# Substitutions in a minibinder against a DUF2314 domain-containing protein

The target was a DUF2314 domain-containing protein from Alphaproteobacteria.

Target sequence: MNAAIAEAQEGFPRFKAAVAGQGGGPAIEVALVKYGFAAKTKGAEVEHVFLGDVHAKDGVLWGVVNADPVYTDEVSEGDAVMIEDARVSDWLYVIDGRGIGGFTFKLMWKTFSPLEKAAYRAQPPFLWLAHQLFD

Starting binder sequence: NEAGERLLRPIIAAGVRVQEEHGGSLRAFAREVKRIEQEDPELFNNAPLPPEMRAFLRAAIKLV

The two are predicted to dock like this:
């Protein structure tokens, strides 16, 4: 897990460049960031929460909390968050139904049950991510 | 975990249809997911899903 997070953090400049529209490629359909918040409840020091609606504004990346967290009280669904690189644990962006990133997903794929794999394979970006892992 | 399974079955079926009929178009998939949400919003919002899957589904329905 720590190695996958390090890989995601090392690659985060690529995600930032893609969200900023650098490179002139196809429009990004979806951009997600997995982001760490302090958890004040039992069992967790950091809760990883997904941020959606990721966009650049005045050279700064912002995201919106995608769903209510379970443990942390720092944020709630719908809150705008200024993205600090050090708190990013994973990222994913989708172009033409194909996902790029998802480093923690790629690690966990080998541990998924057949049912979990079937559910992910049904969704375009996770099918393409899984395909890249098994070539 | 029966609630998660009740949500995932139509999502899997929609994904298979989209791959067979629309070349895996994300927008076609998003339209199917939005229909599923509209048919049972409580299930869509409350079913226990893997966090990555929930985040993606919620992002996808905003495309349409």
């Amino acid at each position: 897990m720590n190695a996958a997070i390090a890989e995601a953090q090392e690659g985060f400049p690529r995600f930032k460049a893609a969200v900023a529209g650098q490179g002139g490629g196809p429009a990004i359909e979806v951009a997600l960031v997995k982001y760490g918040f302090a958890a004040k409840t039992k069992g967790a020091e950091v809760e990883h929460v997904f941020l959606g609606d990721v966009h650049a504004k005045d050279g700064v990346l912002w995201g919106v909390v995608n769903a209510d967290p379970v443990y942390t009280d720092e944020v709630s669904e719908g809150d705008a968050v200024m993205i600090e690189d050090a708190r990013v644990s994973d990222w994913l962006y989708v172009i033409d139904g194909r996902g790029i990133g998802g480093f923690t997903f790629k690690l966990m794929w080998k541990t998924f049950s057949p049912l979990e794999k079937a559910a992910y394979r049904a969704q375009p970006p996770f099918l393409w991510l899984a395909h890249q892992l098994f070539d | 975990n029966e609630a998660g399974e009740r949500l995932l079955r139509p999502i899997i079926a929609a994904g298979v249809r989209v791959q067979e009929e629309h070349g895996g178009s994300l927008r076609a998939f998003a339209r199917e997911v939005k229909r599923i949400e509209q048919e049972d919003p409580e299930l869509f919002n409350n079913a226990p899903l893997p966090p990555e899957m929930r985040a993606f589904l919620r992002a996808a329905i905003k495309l349409v």

All structures and outcomes here were predicted by a model, not measured in experiments.

## Trial 1: E5D, F29I and A59T

With E5D, F29I and A59T, the binder came out far behind in the prediction, so the starting design remained the baseline. Binder Phe29 had rested against target Pro124 and Ala59 against target Val30, while Glu5 had no steady partner. The variant could not be placed reliably, perhaps because branched side chains fitted these nonpolar contacts poorly.

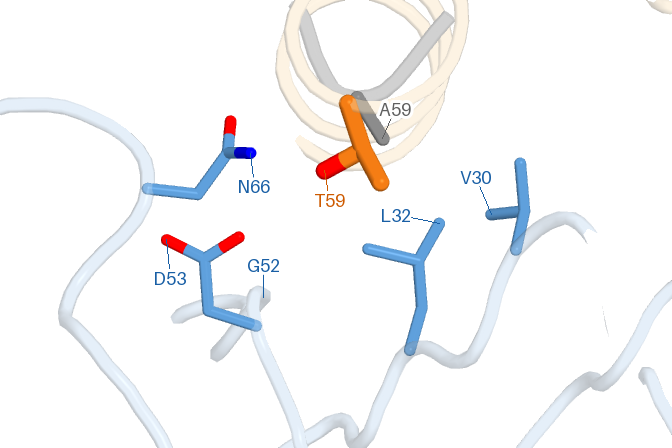
A59T overlaid on the baseline pose, with the old side chain gray, the new one orange, and target residues including Val30 and Leu32 blue. Only one of the repeated predictions is pictured each time, with dashes for its possible hydrogen bonds; some don't hold up in repeat predictions, and the text doesn't count them.

## Trial 2: L8Y, F56Y and L63S

L8Y, F56Y and L63S were strongly disfavored by the calculation. Binder Phe56 had occupied a hydrophobic patch of target Val30, Leu32, Val94 and Pro125, and Leu63 had touched target Glu29; Leu8 lacked a stable contact. No dependable pose emerged. Burying a tyrosine hydroxyl may have been costly, though that substitution was not isolated.

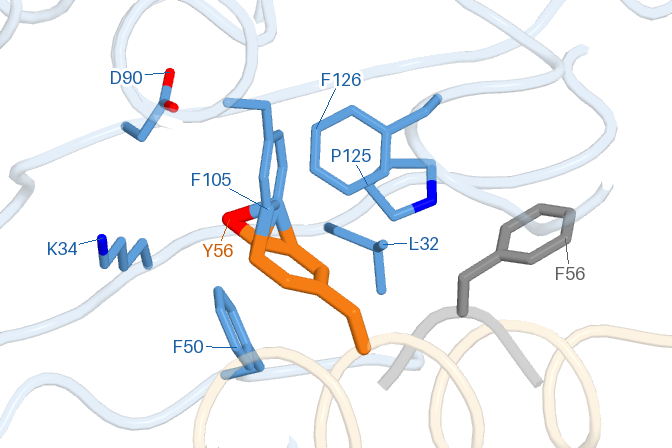
F56Y near target Leu32, Phe50, Pro125 and Phe126.

## Trial 3: G4H and Q19R

After G4H and Q19R, predicted affinity fell sharply. In the binder's first helix, Gln19 had leaned on target Leu127, whereas Gly4 had no consistent contact. The variant's placement was uncertain, and this trial could not separate the substitutions.

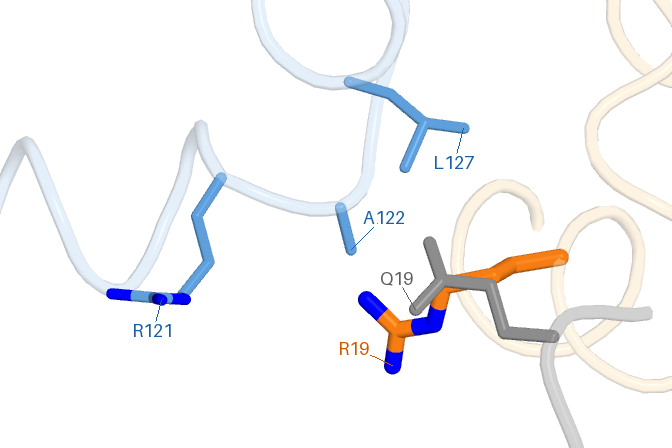
Q19R beside target Arg121, Ala122 and Leu127.

## Trial 4: S25E, E37R and P51D

The combination of S25E, E37R and P51D came out ahead in the prediction and became the baseline. Binder Asp51 kept proline's contact with target Phe50, and positions 25 and 37 still had no steady partners. Elsewhere, binder Glu5 and Leu8 gained contact with target Leu115, and Leu8 with target Glu116, while binder Met53 left target Gln123. Aspartate often suits the start of a helix and may have steadied the fourth, but no single substitution could be credited.

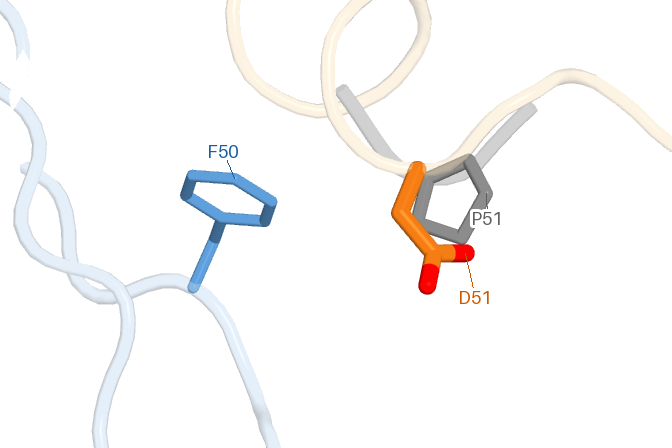
P51D next to target Phe50.

## Trial 5: P50E, E52F and M53L

P50E, E52F and M53L made predicted affinity fall steeply. The binder's loop residue Pro50 had nestled against target Phe112, Glu116 and Tyr120. Binder Glu52 had formed a salt bridge with target Lys34 amid aromatic rings, and the Met53 backbone had hydrogen-bonded to target Tyr120. Losing both loop rigidity and a charge pair might explain why no reliable complex emerged.

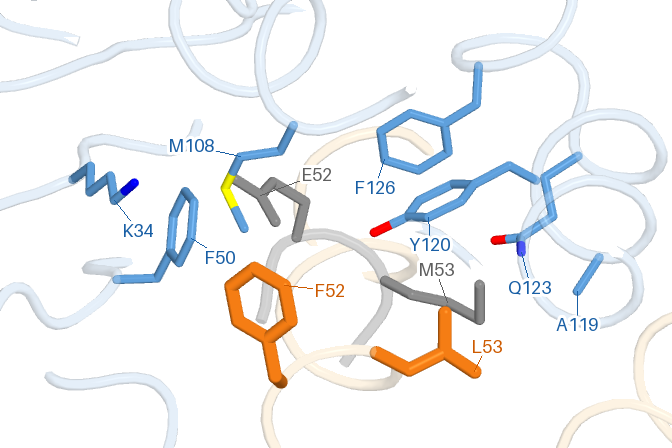
E52F and M53L overlaid on the baseline pose, near target Lys34, Phe50 and Tyr120.

## Trial 6: H22E

H22E alone was disfavored by the calculation. Neither residue at this first-helix position touched the target consistently, yet the binder shifted. Its Glu5 and Leu8 lost their hold on the target helix carrying Leu115, while Leu26 and Phe56 reached target Trp128 and Met53 reached target Phe126. The exchange appeared unprofitable, although direct contacts did not explain what triggered it.

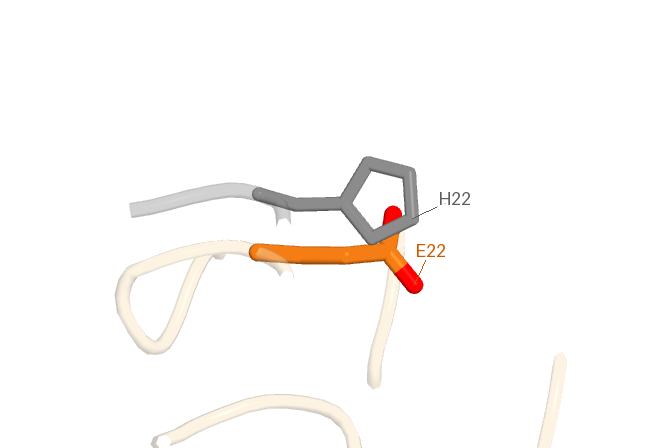
H22E, with no target residue close enough to draw.

## Trial 7: A55D, L57Y and A59R

Together, A55D, L57Y and A59R came out far behind in the prediction. On the binder's fourth helix, Ala55 had fitted against target Leu32 and Phe50, Ala59 had met target Val30, and Leu57 had grazed target Gln123. The variant had no trustworthy pose, plausibly because larger, charged side chains suited that close, nonpolar surface poorly.

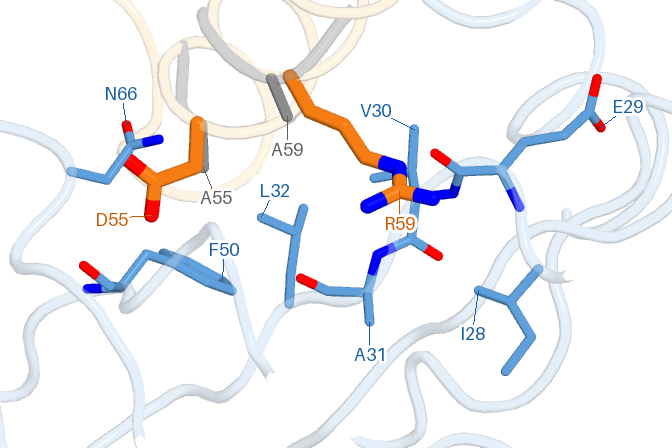
A59R and A55D overlaid on the baseline pose, near target Val30, Leu32 and Phe50.

## Trial 8: N1S and P10N

With N1S and P10N, predicted affinity rose, and both were carried forward. Neither binder position had a steady target contact before or after, so the interface offered no explanation. Removing a proline, which interrupts backbone hydrogen bonding, may have improved the first helix.

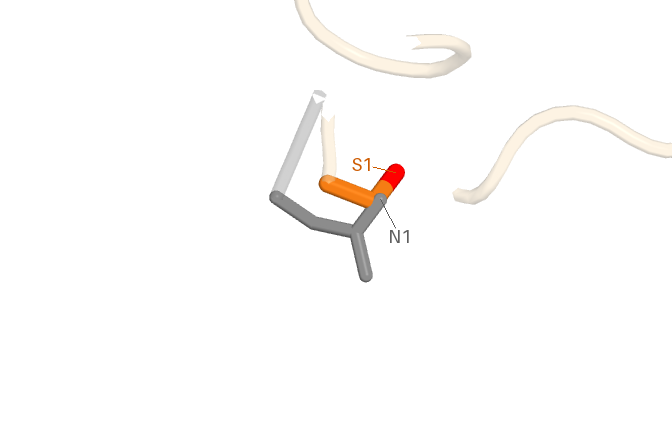
N1S, with no target residue within drawing distance.

## Trial 9: Q19R

Q19R, this time alone, was favored by the calculation and joined the baseline. Binder Gln19 had only brushed target Arg121, Ala122 and Leu127, and arginine brushed just the first two. Binder Glu52 also came near the like-charged target Asp90. Neither change explained the gain. The contrast with trial 3 suggested that G4H, or the earlier sequence background, had caused that loss.

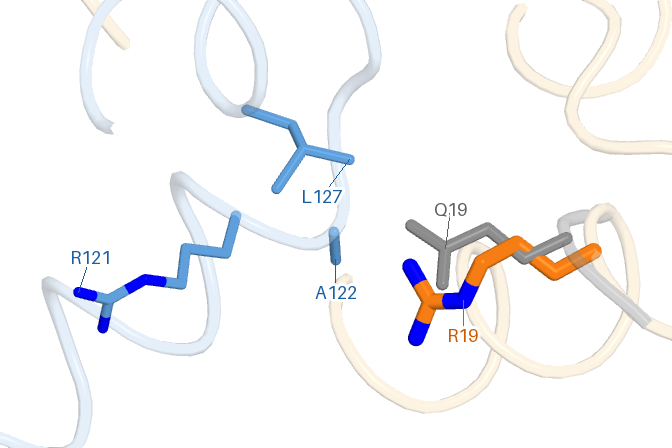
Q19R with target Arg121, Ala122 and Leu127.

## Trial 10: F29R and E52K

F29R and E52K brought a large fall in predicted affinity. Binder Phe29 had covered target Gln123 and Pro124, while Glu52 had lain among target Phe50, Phe105, Tyr120 and Phe126. The variant could not be positioned with confidence. Lysine might have complemented target Asp90, but repulsion from target Lys34 or loss of the Phe29 ring could have outweighed that.

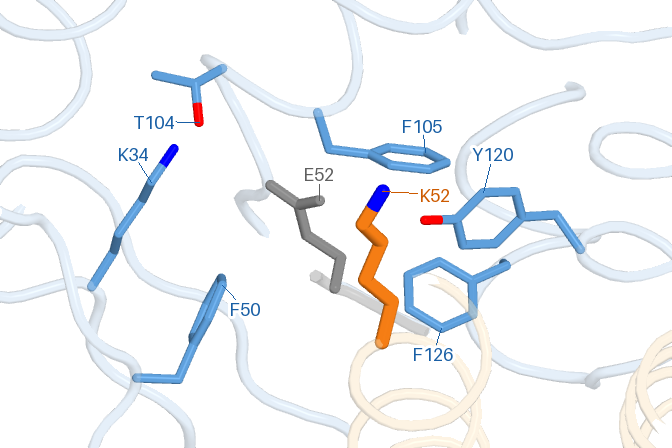
E52K overlaid on the baseline pose, near target Lys34, Phe50 and Tyr120.

## Trial 11: I11M and L63G

The pair I11M and L63G was heavily disfavored by the calculation. Binder Met11 preserved isoleucine's contact with target Gln123, but Gly63 lost leucine's contact with target Glu29. The binder moved, gaining contacts with target Met108, Phe126 and Trp128 as its Glu5 and Leu8 left the target's Leu115 helix. Flexible glycine may have loosened the end of the fourth helix, though methionine could also have contributed.

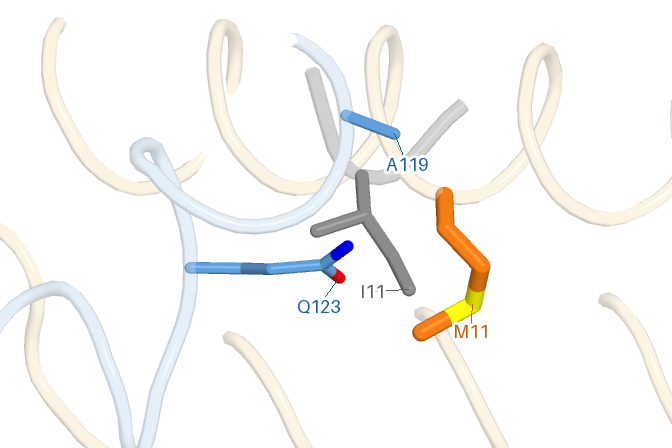
I11M beside target Ala119 and Gln123.

## Trial 12: I11M, G15F and R58G

I11M, G15F and R58G left the design far behind in the prediction. Binder Arg58 had made a salt bridge with target Glu77 and a hydrogen bond to the backbone of target Asn66, both beyond glycine's reach. Binder Ile11 had touched target Gln123, and Gly15 had skimmed target Ala122, where phenylalanine might have been crowded. Any of these changes could have left the pose unresolved.

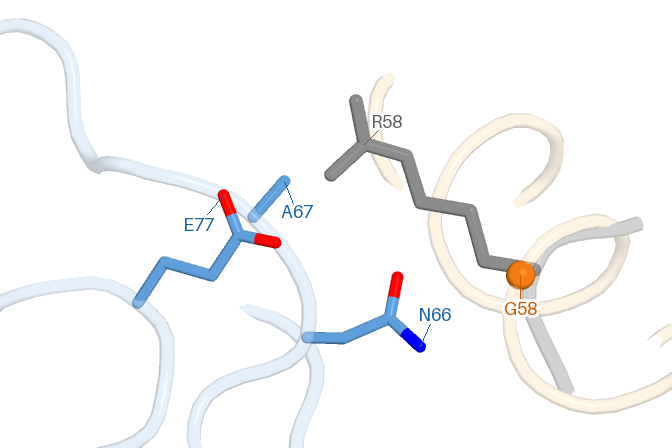
R58G overlaid on the baseline pose, near target Asn66, Ala67 and Glu77.

## Trial 13: L8E and L57D

When L8E and L57D were introduced, predicted affinity fell greatly. Binder Leu8 had lain along target Leu115, Glu116 and Ala119, while Leu57 had scarcely reached target Gln123. No credible pose remained. Glutamate at position 8 probably sacrificed hydrophobic packing beside an acidic target residue, and aspartate may have weakened the fourth helix.

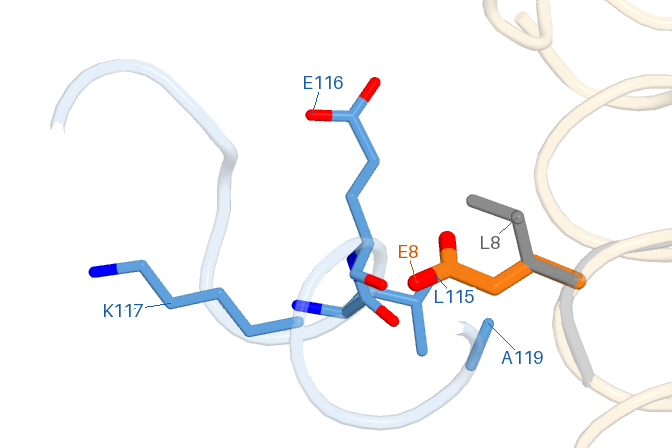
L8E overlaid on the baseline pose, near target Leu115, Glu116 and Ala119.

## Trial 14: R19E, L26M and A55L

R19E, L26M and A55L were strongly disfavored by the calculation. Binder Arg19 had been peripheral, but Leu26 had sat against target Glu29, Gly97 and Pro125. Binder Ala55 had touched target Leu32 and Phe50, with a backbone hydrogen bond to target Asn66. Leucine may have been too bulky for that close approach, although the variant's placement was too uncertain to tell.

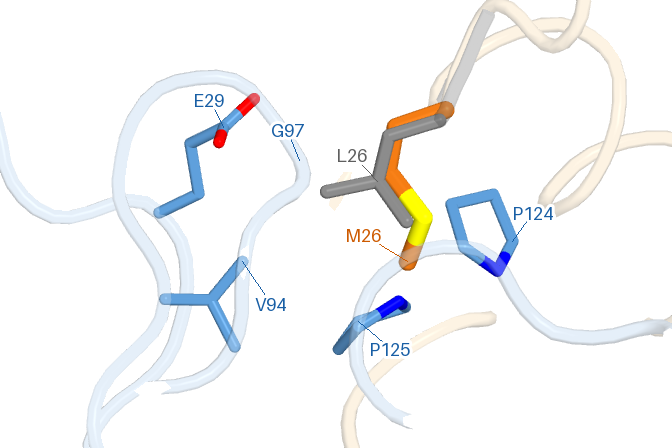
L26M overlaid on the baseline pose, near target Glu29, Gly97 and Pro125.

## Trial 15: L63I

L63I by itself came out far behind in the prediction. Binder Leu63 had pressed against target Glu29, whereas isoleucine hardly reached it. Binder Leu26 also lost target Gly97, and Glu52 drew away from target Phe126 and Asp90. The two isomers differ in where they branch, so shape seemed to matter here beyond hydrophobicity.

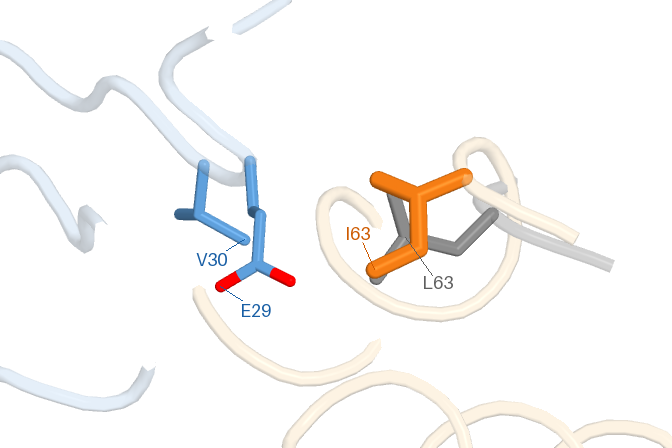
L63I beside target Glu29 and Val30.

## Trial 16: G24R and F29A

Following G24R and F29A, predicted affinity fell sharply. Binder Gly24, in a loop, had lightly touched target Pro124, and Phe29 had rested on target Gln123 and Pro124. No reliable pose was found. Every replacement of Phe29 had accompanied a large loss, suggesting that its ring mattered, but none was tested alone.

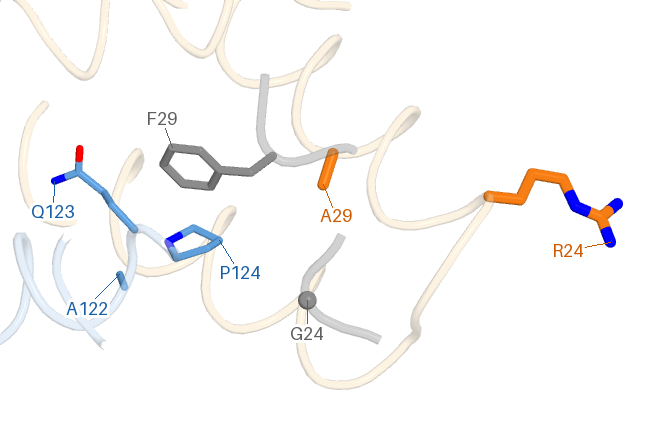
F29A and G24R overlaid on the baseline pose, near target Ala122, Gln123 and Pro124.

## Trial 17: E52S and L63F

The variant carrying E52S and L63F was heavily disfavored by the calculation, and its position on the target was unclear. Serine was probably too short to reproduce binder Glu52's packing among the target's aromatic rings. Phenylalanine may also have fitted poorly where binder Leu63 had met target Glu29.

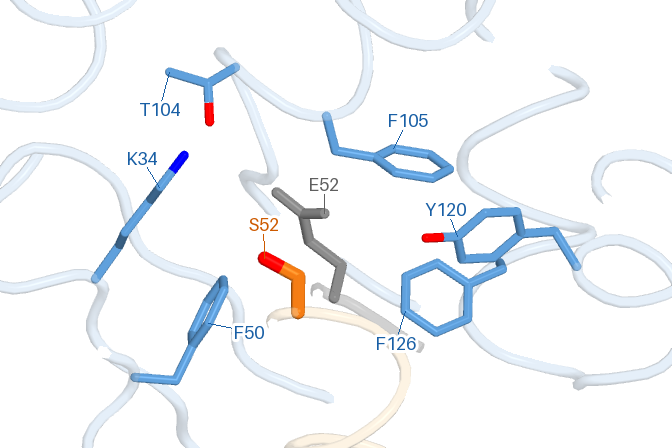
E52S overlaid on the baseline pose, near target Phe50, Phe105, Tyr120 and Phe126.

## Trial 18: L8T and I11L

L8T and I11L came out far behind in the prediction. Binder Thr8 gave up leucine's packing on target Leu115, Glu116 and Ala119 and merely grazed target Gln123, which position 11 no longer held. The pose shifted, and binder Glu5, Arg9 and Ile12 also lost contacts. New packing by binder Leu26 and Phe56 apparently could not compensate for disengaging the first helix.

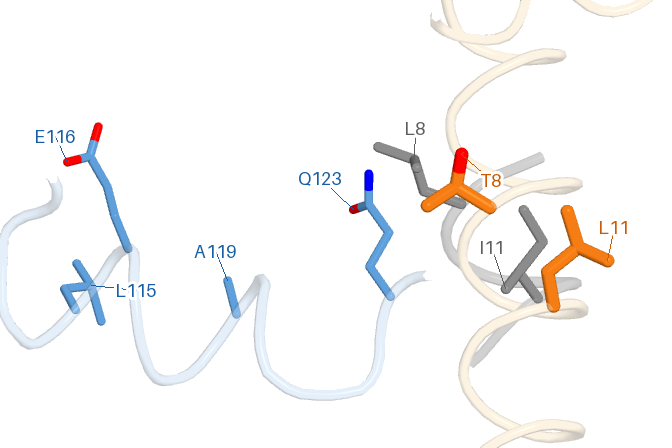
L8T and I11L near target Leu115, Glu116, Ala119 and Gln123.

## Trial 19: L26M and M53L

With L26M and M53L, predicted affinity fell steeply. Binder Met26 kept target Glu29 and Pro125 but lost Gly97. Binder Leu53 retained the packing and backbone hydrogen bond with target Tyr120 but lost Ala119. Despite gains elsewhere, binder Pro50 left target Tyr120 and Glu52 left target Phe126, suggesting that even conservative substitutions could disturb the fit.

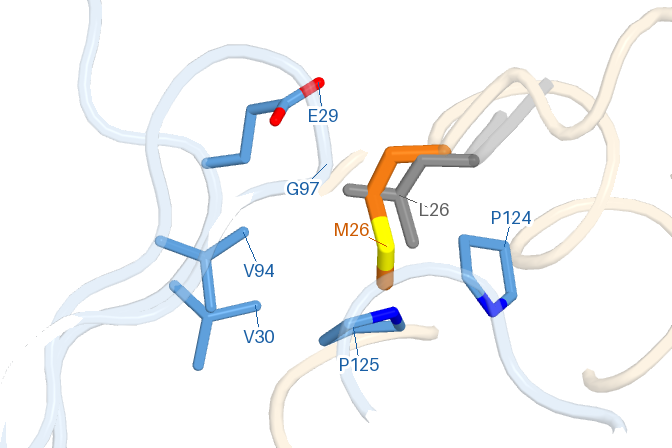
L26M near target Glu29, Gly97 and Pro125.

## The final design

The best design was the baseline set in trial 9, carrying N1S, P10N, Q19R, S25E, E37R and P51D. It came out far ahead of the start in the prediction, with a confidently modelled interface.

Final binder sequence: SEAGERLLRNIIAAGVRVREEHGGELRAFAREVKRIRQEDPELFNNAPLPDEMRAFLRAAIKLV

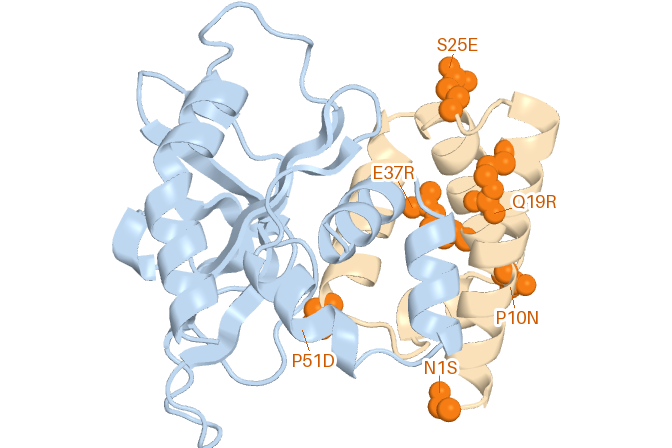
The whole final complex, with the target pale blue, the binder pale orange, and side chains that differ from the start as orange spheres.

## What the predictions favored against this target

The predictions favored an interface centered on the binder's fourth helix: a long Glu52 among the target's aromatic rings, Met53 against target Ala119 and Tyr120, a small Ala55 against target Leu32 and Phe50, and Phe56 on the hydrophobic patch around target Val30 and Pro125. Positive side chains complemented the surrounding acids, with binder Arg27, Arg58 and Lys62 pairing with target Glu29, Glu77 and Asp53, respectively.

They also favored nonpolar Leu8, Ile11 and Ile12 on the binder's first helix, along target Leu115 to Gln123, and Leu26 and Phe29 on its second, beside target Pro125 and Pro124. The preference for leucine over isoleucine at binder position 63 was tested alone; most others were inferred from contacts or combined substitutions.

The calculation disfavored variants that put charge or bulk on close nonpolar contacts, shortened or reshaped the contacting side chains, or pulled the first helix away. Predicted gains came from substitutions at the rim of the interface or outside it, with the central side chains left intact.